# Reading a minibinder's interface with a Pseudoalteromonas protein

The binder covers a stretch of β-sheet and nearby loops on an orphan protein from Pseudoalteromonas. This surface mixes nonpolar side chains with charged ones, and the 67-residue helical minibinder meets it mainly through its second and third helices.

Target sequence: MLSKYVSALAMCGLLVLSPFTYADLSSVPKPDNLDIRMQLDDEYPMILTGFVRLNAQQVLNFYFDKLGDPTNMVEEIGRQTLFFKQSNETIKISVYQQNDWTEISIMVTQ

Starting binder sequence: SESAQDLTEDQLKVRISELMEALKNNPSHMKQAMDFKRAIDTSGNGELDIDELRLFYMLLKRLVAQQ

Folding the sequences together gives this model.
């Protein structure tokens, strides 16, 4: 006999959840044809790495177009890192060009 | 209860070294660990600050748990 229906309804009626306060790896844009090498996204910190046949500037422009201005940017020889902040989360995107391939790393932390 | 925030830099380095030793005989996981480090290391010089060490430690624990 399943008579626990009333308890579930009472809990649902009191919560207002905003999807805008939560971001995960699935919501972070990825270039077409990204060859994903590794992904951990079941809890924070979340990470994805992959390779794409674009140069570093093309990858940076993709993220500028999709996410707008980063809150911080670090440039080193051979490596560029973009930081975007959303609510209580930081999205960190690292770009390493290696010859004809560019490695992209996406990390989401709280 | 969560110990990563309570660890000193030296303790984090010791724990990371132990986790890396646990990964040594799995080349796929060893490569993923190096990918974690590369993704975390903002300066690109191989030196992680304490906040980066905490992130690396947390990711390595999850990777070792998958073995």
């Amino acid at each position: 006999m399943l008579s626990k229906y009333v308890s579930a309804l009472a809990m649902c009626g009191l919560l207002v959840l905003s999807p805008f306060t939560y971001a995960d790896l699935s919501s972070v844009p990825k270039p077409d044809n990204l060859d994903i090498r590794m992904q951990l996204d079941d809890e924070y910190p979340m990470i994805l790495t992959g390779f794409v046949r674009l140069n570093a500037q093309q990858v940076l422009n993709f993220y500028f177009d999709k996410l707008g201005d980063p809150t911080n940017m670090v440039e080193e020889i051979g490596r560029q890192t973009l930081f975007f902040k959303q609510s209580n989360e930081t999205i960190k995107i690292s770009v390493y060009q290696q010859n004809d391939w560019t490695e992209i790393s996406i990390m989401v932390t709280q | 209860s969560e110990s990563a925030q309570d660890l000193t830099e030296d303790q984090l380095k010791v724990r990371i070294s132990e986790l890396m030793e646990a990964l040594k005989n799995n080349p796929s996981h060893m490569k993923q660990a190096m990918d974690f480090k590369r993704a975390i290391d903002t300066s690109g010089n191989g030196e992680l600050d304490i906040d980066e060490l905490r992130l690396f430690y947390m990711l390595l624990k999850r990777l070792v748990a998958q073995q």

All structures and binding effects here come from computer prediction, not from laboratory measurement. Each design is built on the running best and compared with it. Residues belong to the binder unless identified as the target's.

## D35E+I40N+R62M

Asp35 grazes target Met38, while Ile40 packs on target Met107 and hydrogen-bonds through its backbone to target Lys92. Arg62 rests against the target's Leu40, forms salt bridges with its Asp42 and Glu43, and hydrogen-bonds to that loop's backbone. What follows from changing all three?

Binding is predicted to weaken greatly, and no reliable pose emerges. Methionine cannot form salt bridges and asparagine offers little nonpolar surface, so either could contribute.

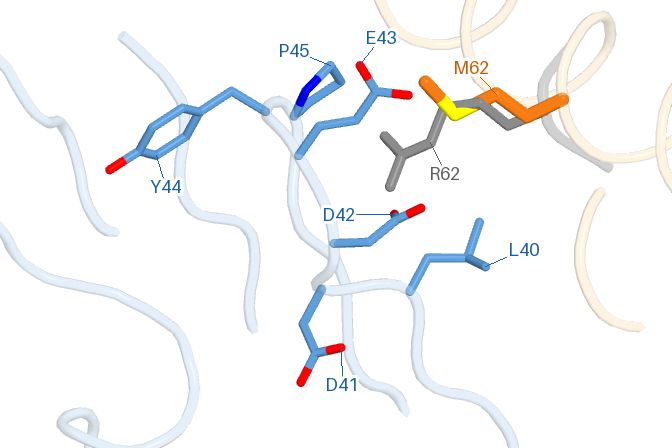
R62M is overlaid on the earlier pose near target Asp42 and Glu43, with the old side chain gray, the new one orange and target residues blue. Dashes in these pictures mark polar contacts in a single prediction; the description keeps to bonds found in a majority of the models.

## E52R

Glu52, on the third helix, only brushes target Lys92. How does the complex respond to reversing its charge?

This single change is predicted to destabilize it severely, leaving the binder's placement uncertain. Arginine probably repels the lysine, since charges act even without close contact.

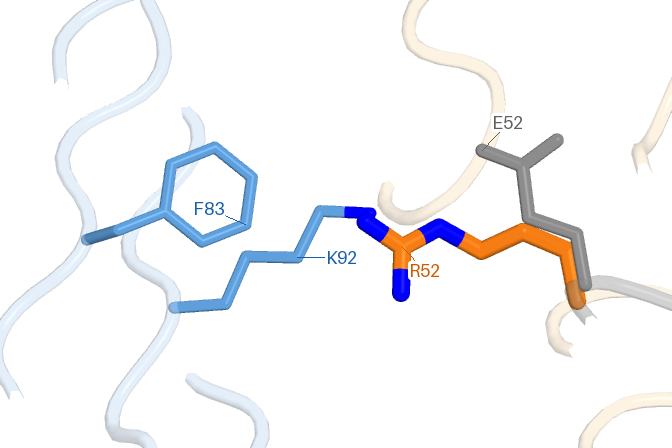
E52R is overlaid on the earlier pose beside target Phe83 and Lys92.

## R38Q+L55N+L59F

Arg38 forms a salt bridge with target Glu103 and a backbone hydrogen bond with target Arg79. Leu55 packs on the target's Pro45 and Thr109, and Leu59 on its Pro45 and Ile47. How do two amides and an aromatic ring compare?

They are predicted to weaken binding. Gln38 hardly reaches its old partners, Asn55 meets target Met107, and Phe59 moves to target Leu40. Phe36 loses the target's Met38 and Leu40 but gains its Pro45 and Met107. The missing Arg38 salt bridge and the repacking may both matter.

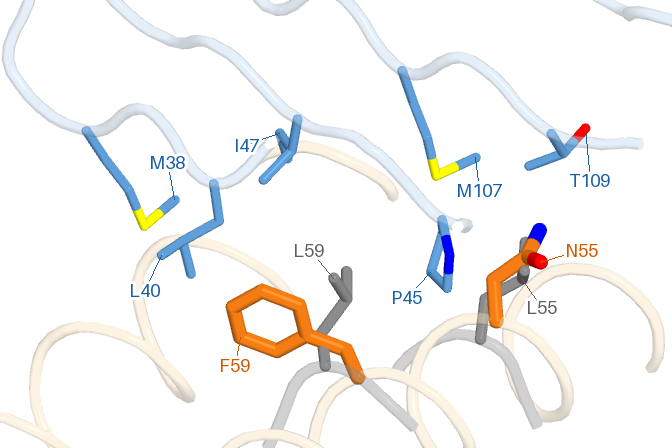
L59F and L55N are shown with target Leu40, Pro45, Ile47 and Met107.

## L59K

Leu59 lies on the third helix against target Pro45 and Ile47. What does a long, charged side chain do here?

It is predicted to weaken binding sharply. The pose shifts, Lys59 packs on target Leu40, and Arg38 loses its backbone bond to target Arg79. A likely cause is the cost of drawing a charged group out of water into nonpolar surroundings.

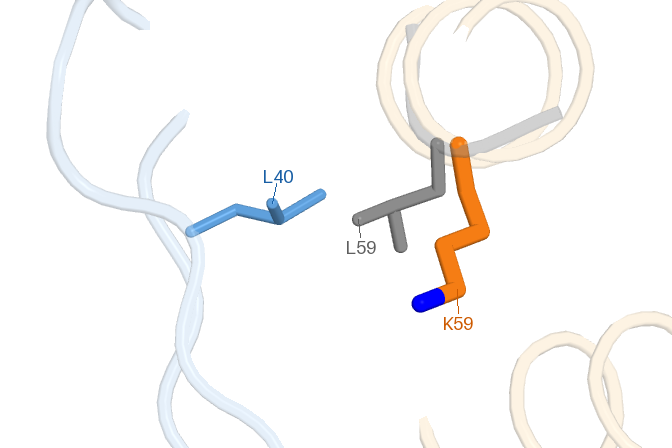
L59K appears beside target Leu40, with the old binder overlaid on the new pose.

## I40W+D41K+M58R

Ile40 contacts target Met107 and Lys92, the loop residue Asp41 skims target Arg79, and Met58 packs on target Pro45. What comes of adding bulk and positive charge?

The complex is predicted to be far less stable. In a shifted pose, Trp40 packs on target Ile47 and Met107, Arg58 forms salt bridges with target Asp42 and Glu43, and Lys41 has no lasting partner. Phe36 loses target Leu40, so the new salt bridges may come at the expense of packing.

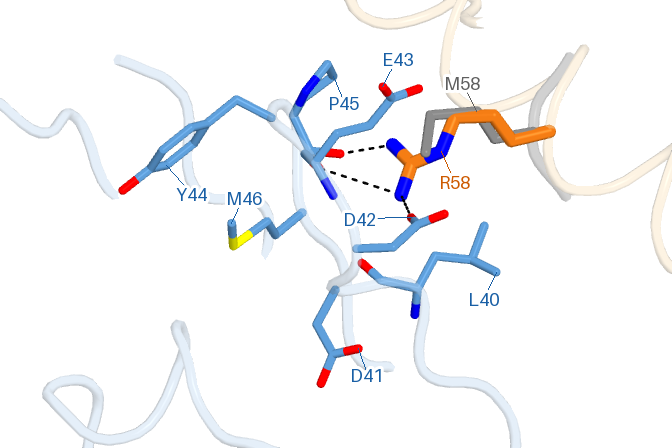
M58R is shown near target Asp42, Glu43 and Pro45, with the old binder overlaid on the new pose.

## F36Y+L59K+Q66M

Phe36, on the second helix, sits against target Met38, Leu40 and Ile47. Leu59 shares target Ile47 with it, and Gln66 just reaches target Leu40. How does this trio of changes fare?

A large loss of binding is predicted, with no dependable pose. L59K could account for that alone, leaving the effects of tyrosine and methionine unknown.

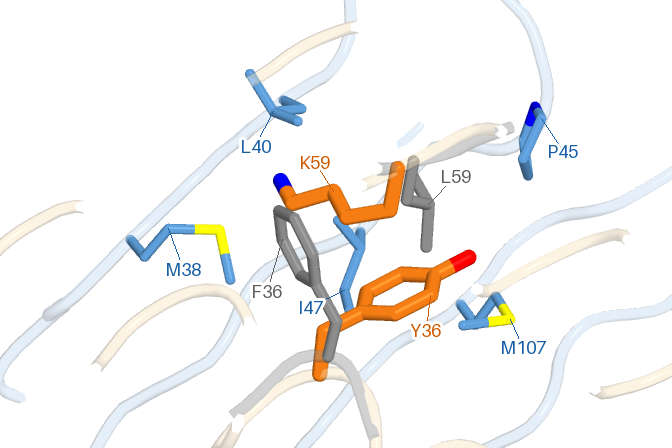
F36Y and L59K are overlaid on the earlier pose among target Met38, Leu40, Pro45 and Ile47.

## I40V+E52D+R62L

Ile40 packs on target Met107, Glu52 lies near target Lys92, and Arg62 pairs with target Asp42 and Glu43. What happens with shorter side chains at all three?

They are predicted to destabilize the complex greatly, and the binder finds no convincing position. Valine and aspartate preserve the old chemistry, which makes the lost arginine a reasonable suspect, though it is not tested alone.

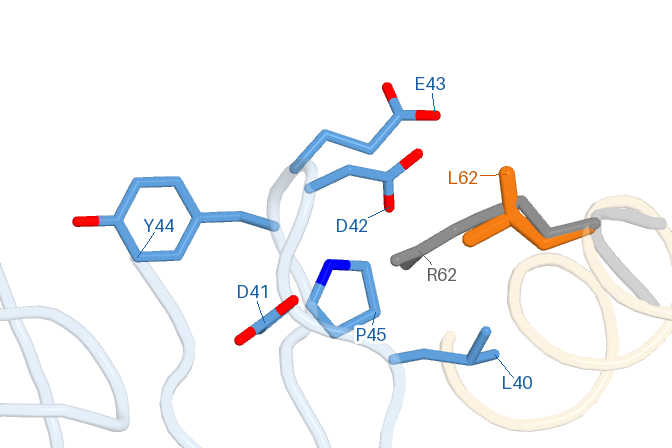
R62L is overlaid on the earlier pose beside target Leu40, Asp42 and Glu43.

## D35S+I40L+R62V

Asp35 lightly touches target Met38, Ile40 rests on target Met107, and Arg62 engages the target's acidic loop. Where do serine, leucine and valine lead?

Much weaker binding is predicted, without a trustworthy pose. Valine cannot replace arginine's polar bonds, but position 40 changes again too, so the two explanations remain entangled.

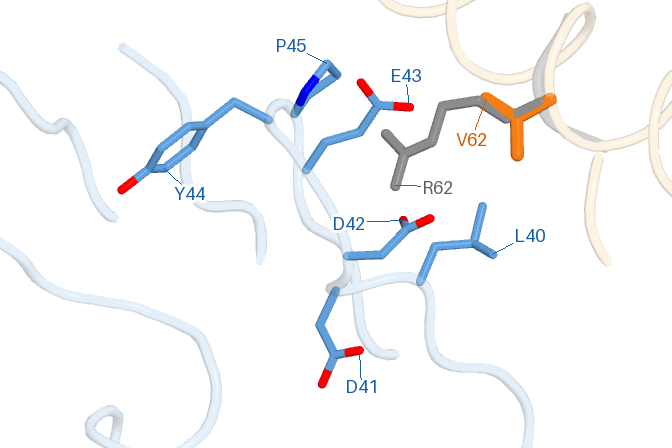
R62V is overlaid on the earlier pose next to target Asp42, Glu43 and Pro45.

## F36Y+L59H+R62D

Phe36 and Leu59 both pack on target Ile47, and Arg62 bridges to target Asp42 and Glu43. What is the effect of two polar rings and a reversed charge?

The combination is predicted to destabilize the complex severely, and no clear pose forms. Aspartate would face two like charges, while tyrosine and histidine would bring polar atoms onto a nonpolar patch. Any of these could contribute.

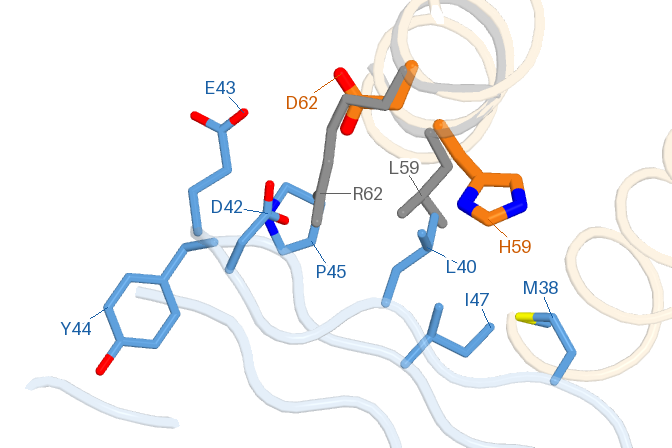
R62D and L59H are overlaid on the earlier pose near target Asp42, Glu43, Pro45 and Ile47.

## L59M

Leu59 presents a branched side chain to target Pro45 and Ile47. How does unbranched methionine compare?

Predicted binding stays about the same, and the starting design remains the running best. The pose shifts: Met59 packs on target Met38 and Leu40, Ala39 gains target Thr49, and Ile40 loses target Met107. Set beside lysine, methionine suggests that nonpolar character matters more here than exact shape.

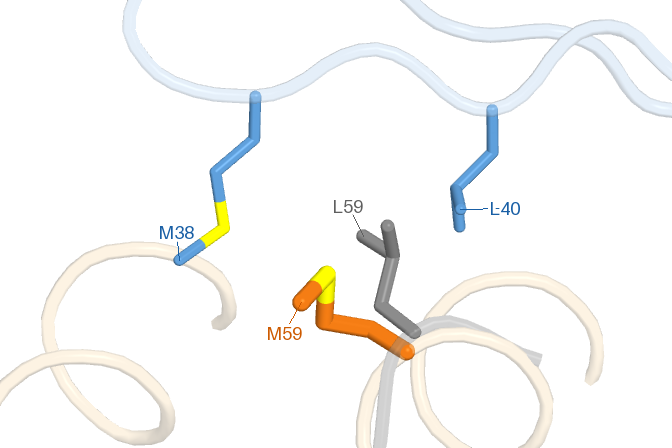
L59M appears with target Met38 and Leu40, with the old binder overlaid on the new pose.

## K31E+A39M+E52R

Lys31 is close to the like charge of target Arg37, Ala39 packs on target Ile47, and Glu52 grazes target Lys92. What do two charge reversals and a larger residue at 39 produce?

They are predicted to weaken binding greatly, leaving no credible pose. E52R did the same alone. Methionine might also crowd the sheet, and any benefit from Glu31 is hidden.

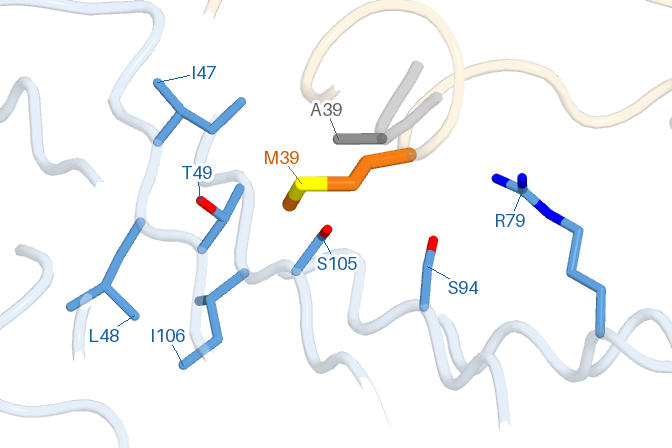
A39M is overlaid on the earlier pose near target Ile47, Thr49 and Ser105.

## K31R

Lys31, on the second helix, places its positive charge near target Arg37. Does the kind of positive side chain matter?

Arginine is predicted to strengthen binding, and this design becomes the running best. Arg31 makes only glancing contact with target Arg37. Its more spread-out charge or different reach may ease repulsion, although the contacts offer little further explanation.

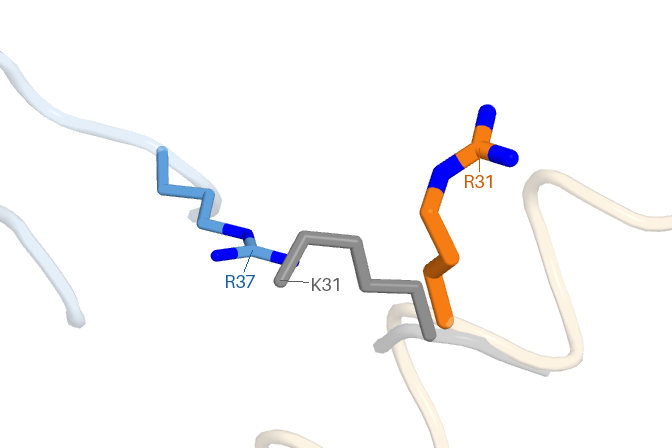
K31R is shown beside target Arg37.

## S17D+H29F+L55A

Ser17 in the first helix and His29 in the second make no lasting target contact. In the running best, Leu55 packs on target Pro45, Met107 and Thr109. What results from changing these three together?

The complex is predicted to be far more stable, so all three changes join K31R in the running best. Asp17 and Phe29 still have no steady target partner, and Ala55 only skims the surface. The pose shifts, bringing Phe36 and Ala39 onto target Thr49 and giving Gln5 a hydrogen bond to the backbone of target Tyr44. A smaller residue at 55 may let the helices settle differently, but the other changes could act through the binder's fold.

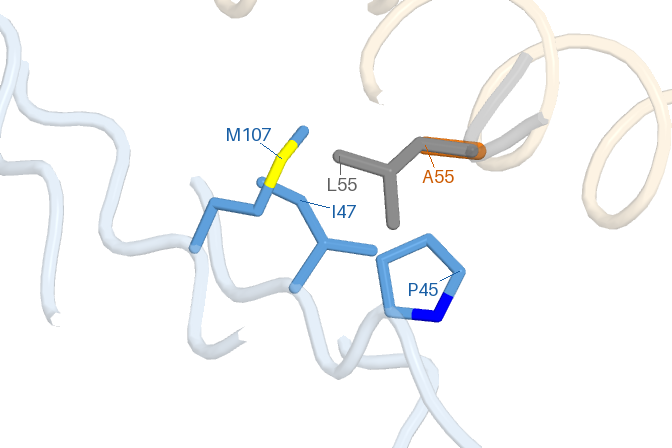
L55A is shown with target Pro45, Ile47 and Met107, with the old binder overlaid on the new pose.

## R62I

In the new pose, Arg62 hydrogen-bonds to the backbone of target Gln39 and packs on target Leu40. What does isoleucine do in its place?

Predicted binding is essentially unchanged, and the running best keeps arginine. Ile62 scarcely touches target Leu40. Arg62 had already lost its salt bridges, which suggests that its importance depends on the pose.

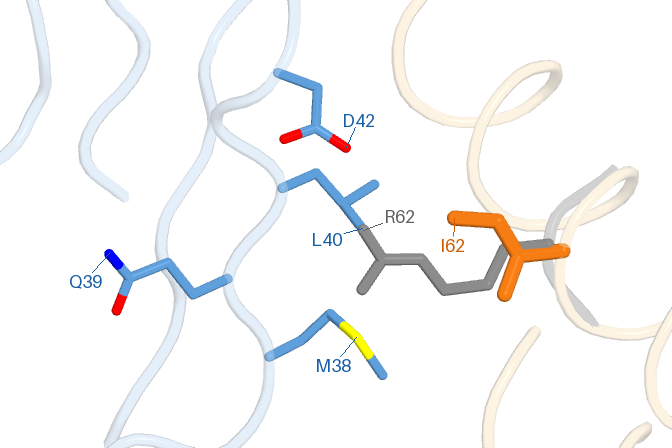
R62I is shown near target Gln39, Leu40 and Asp42.

## F36L+R54E+R62F

Phe36 now spans target Met38, Leu40, Ile47 and Thr49. Arg54 packs on target Pro45, and Arg62 contacts target Gln39 and Leu40. How does the complex take these three changes?

They are predicted to destabilize it. Leu36 reaches only target Arg37 and Met38, Glu54 stays on target Pro45, and Phe62 packs on target Met38 and Leu40. Gln5 loses its hydrogen bond. The ring at 62 may not make up for the one removed at 36.

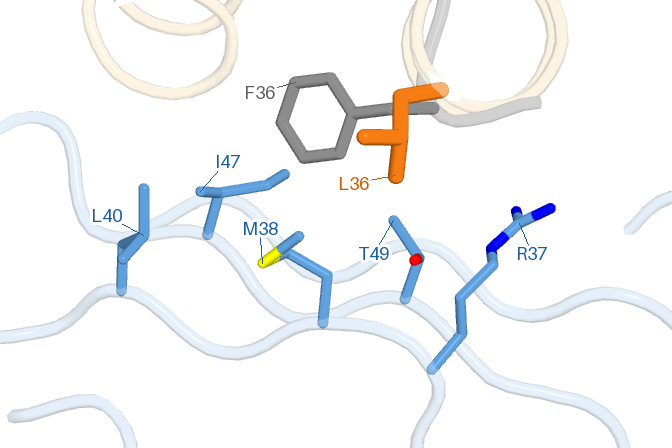
F36L is shown among target Arg37, Met38, Leu40, Ile47 and Thr49.

## Q5R+F36L+N45Y

Gln5 hydrogen-bonds to the backbone of target Tyr44, Phe36 covers the nonpolar patch, and the loop residue Asn45 has no regular partner. What do arginine, leucine and tyrosine bring?

Binding is predicted to weaken substantially. Tyr45 gains target Ile77, but Arg5 holds no steady contact and Leu36 keeps only target Met38. Both losses plausibly contribute.

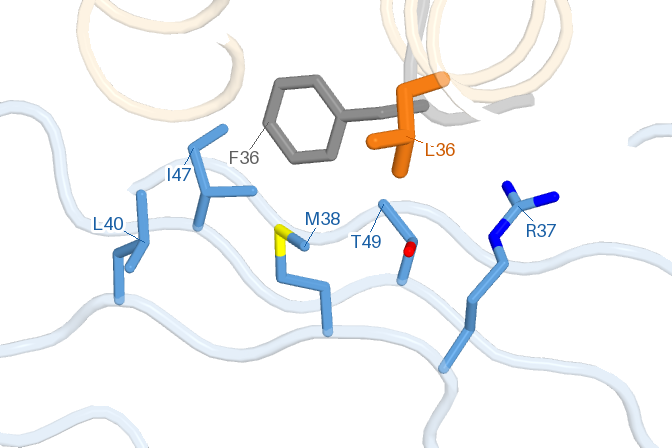
F36L appears with target Met38, Leu40, Ile47 and Thr49.

## T42S

Thr42, in the loop between the second and third helices, packs on target Thr81. What is the effect of removing its methyl group?

Predicted stability hardly moves, and the running best retains threonine. Ser42 keeps the same contact, so the methyl group seems dispensable.

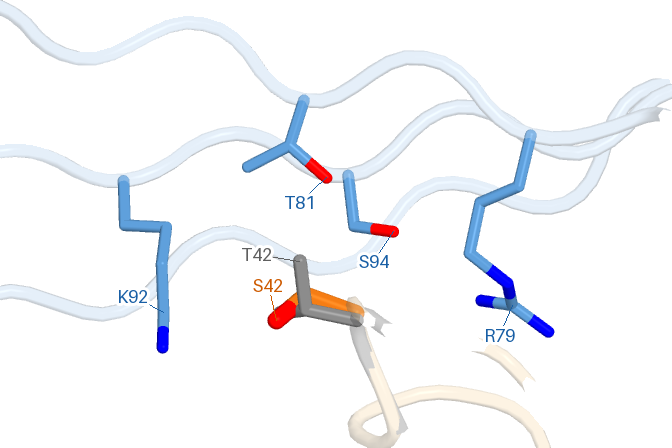
T42S is shown near target Arg79, Thr81 and Lys92.

## Q5R+N45S+A55E

Gln5 bonds to target Tyr44, Asn45 has no steady partner, and Ala55 lightly touches target Leu40, Pro45, Ile47 and Met107. How do two new charges and a serine fare?

They are predicted to destabilize the complex greatly. Arg5 and Ser45 hold no lasting contact, and Glu55 packs on target Met107 and Thr109. The pose shifts, taking Phe36 and Ala39 off target Thr49. A larger, charged residue at 55 may disrupt the fit, though Q5R could share responsibility.

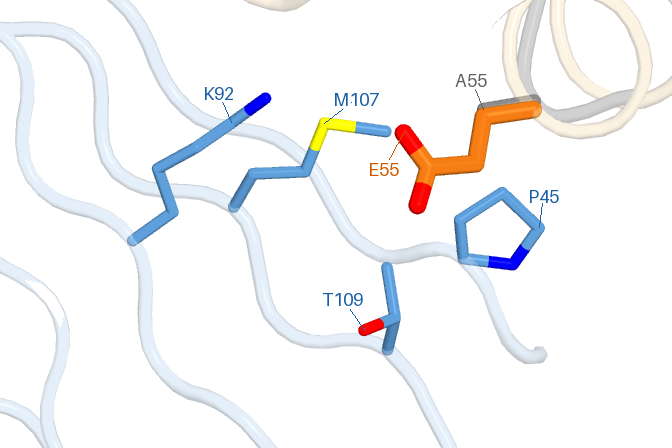
A55E is shown with target Pro45, Met107 and Thr109, with the old binder overlaid on the new pose.

## The resulting binder

The best design overall carries S17D+H29F+K31R+L55A. It is predicted to bind far more strongly than the start, with a confidently modelled interface.

Final binder sequence: SESAQDLTEDQLKVRIDELMEALKNNPSFMRQAMDFKRAIDTSGNGELDIDELRAFYMLLKRLVAQQ

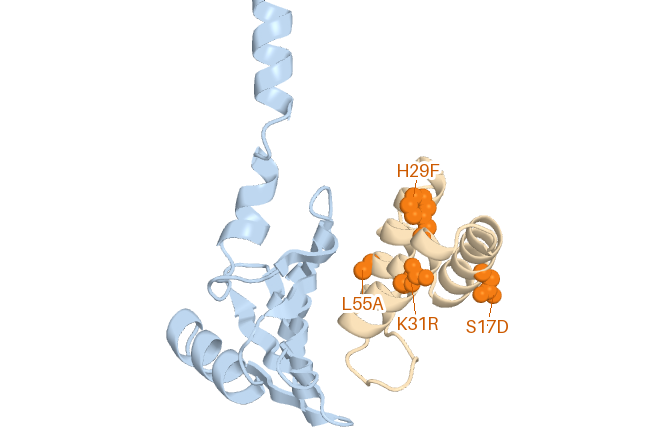
The final complex shows the target in pale blue, the binder in pale orange and the changed side chains as orange spheres.

## What this target wants

The predictions favor nonpolar coverage of target Met38, Leu40, Ile47 and Thr49. Phe36 spans this patch, supported by Ile40 and Leu59, while Met58 rests on target Pro45. Alanine at 39 sits close to the sheet and bonds through its backbone to target Arg79 and Ser105. Alanine at 55 also appears favorable, although it arrived together with Asp17 and Phe29.

Around this core, the predictions favor complementary polar groups: Arg38 against target Glu103, Asp49 and Glu52 against target Lys92, and Gln5 at the backbone of target Tyr44. Arginine is preferred to lysine at 31. In the final pose, position 42 tolerates serine and position 62 tolerates isoleucine.

The clearest things to avoid are arginine at 52 and lysine at 59, each predicted to weaken binding greatly on its own in the starting design. Replacing Phe36 or Gln5, or putting glutamate at 55, also looks unfavorable, though that evidence comes only from combined changes.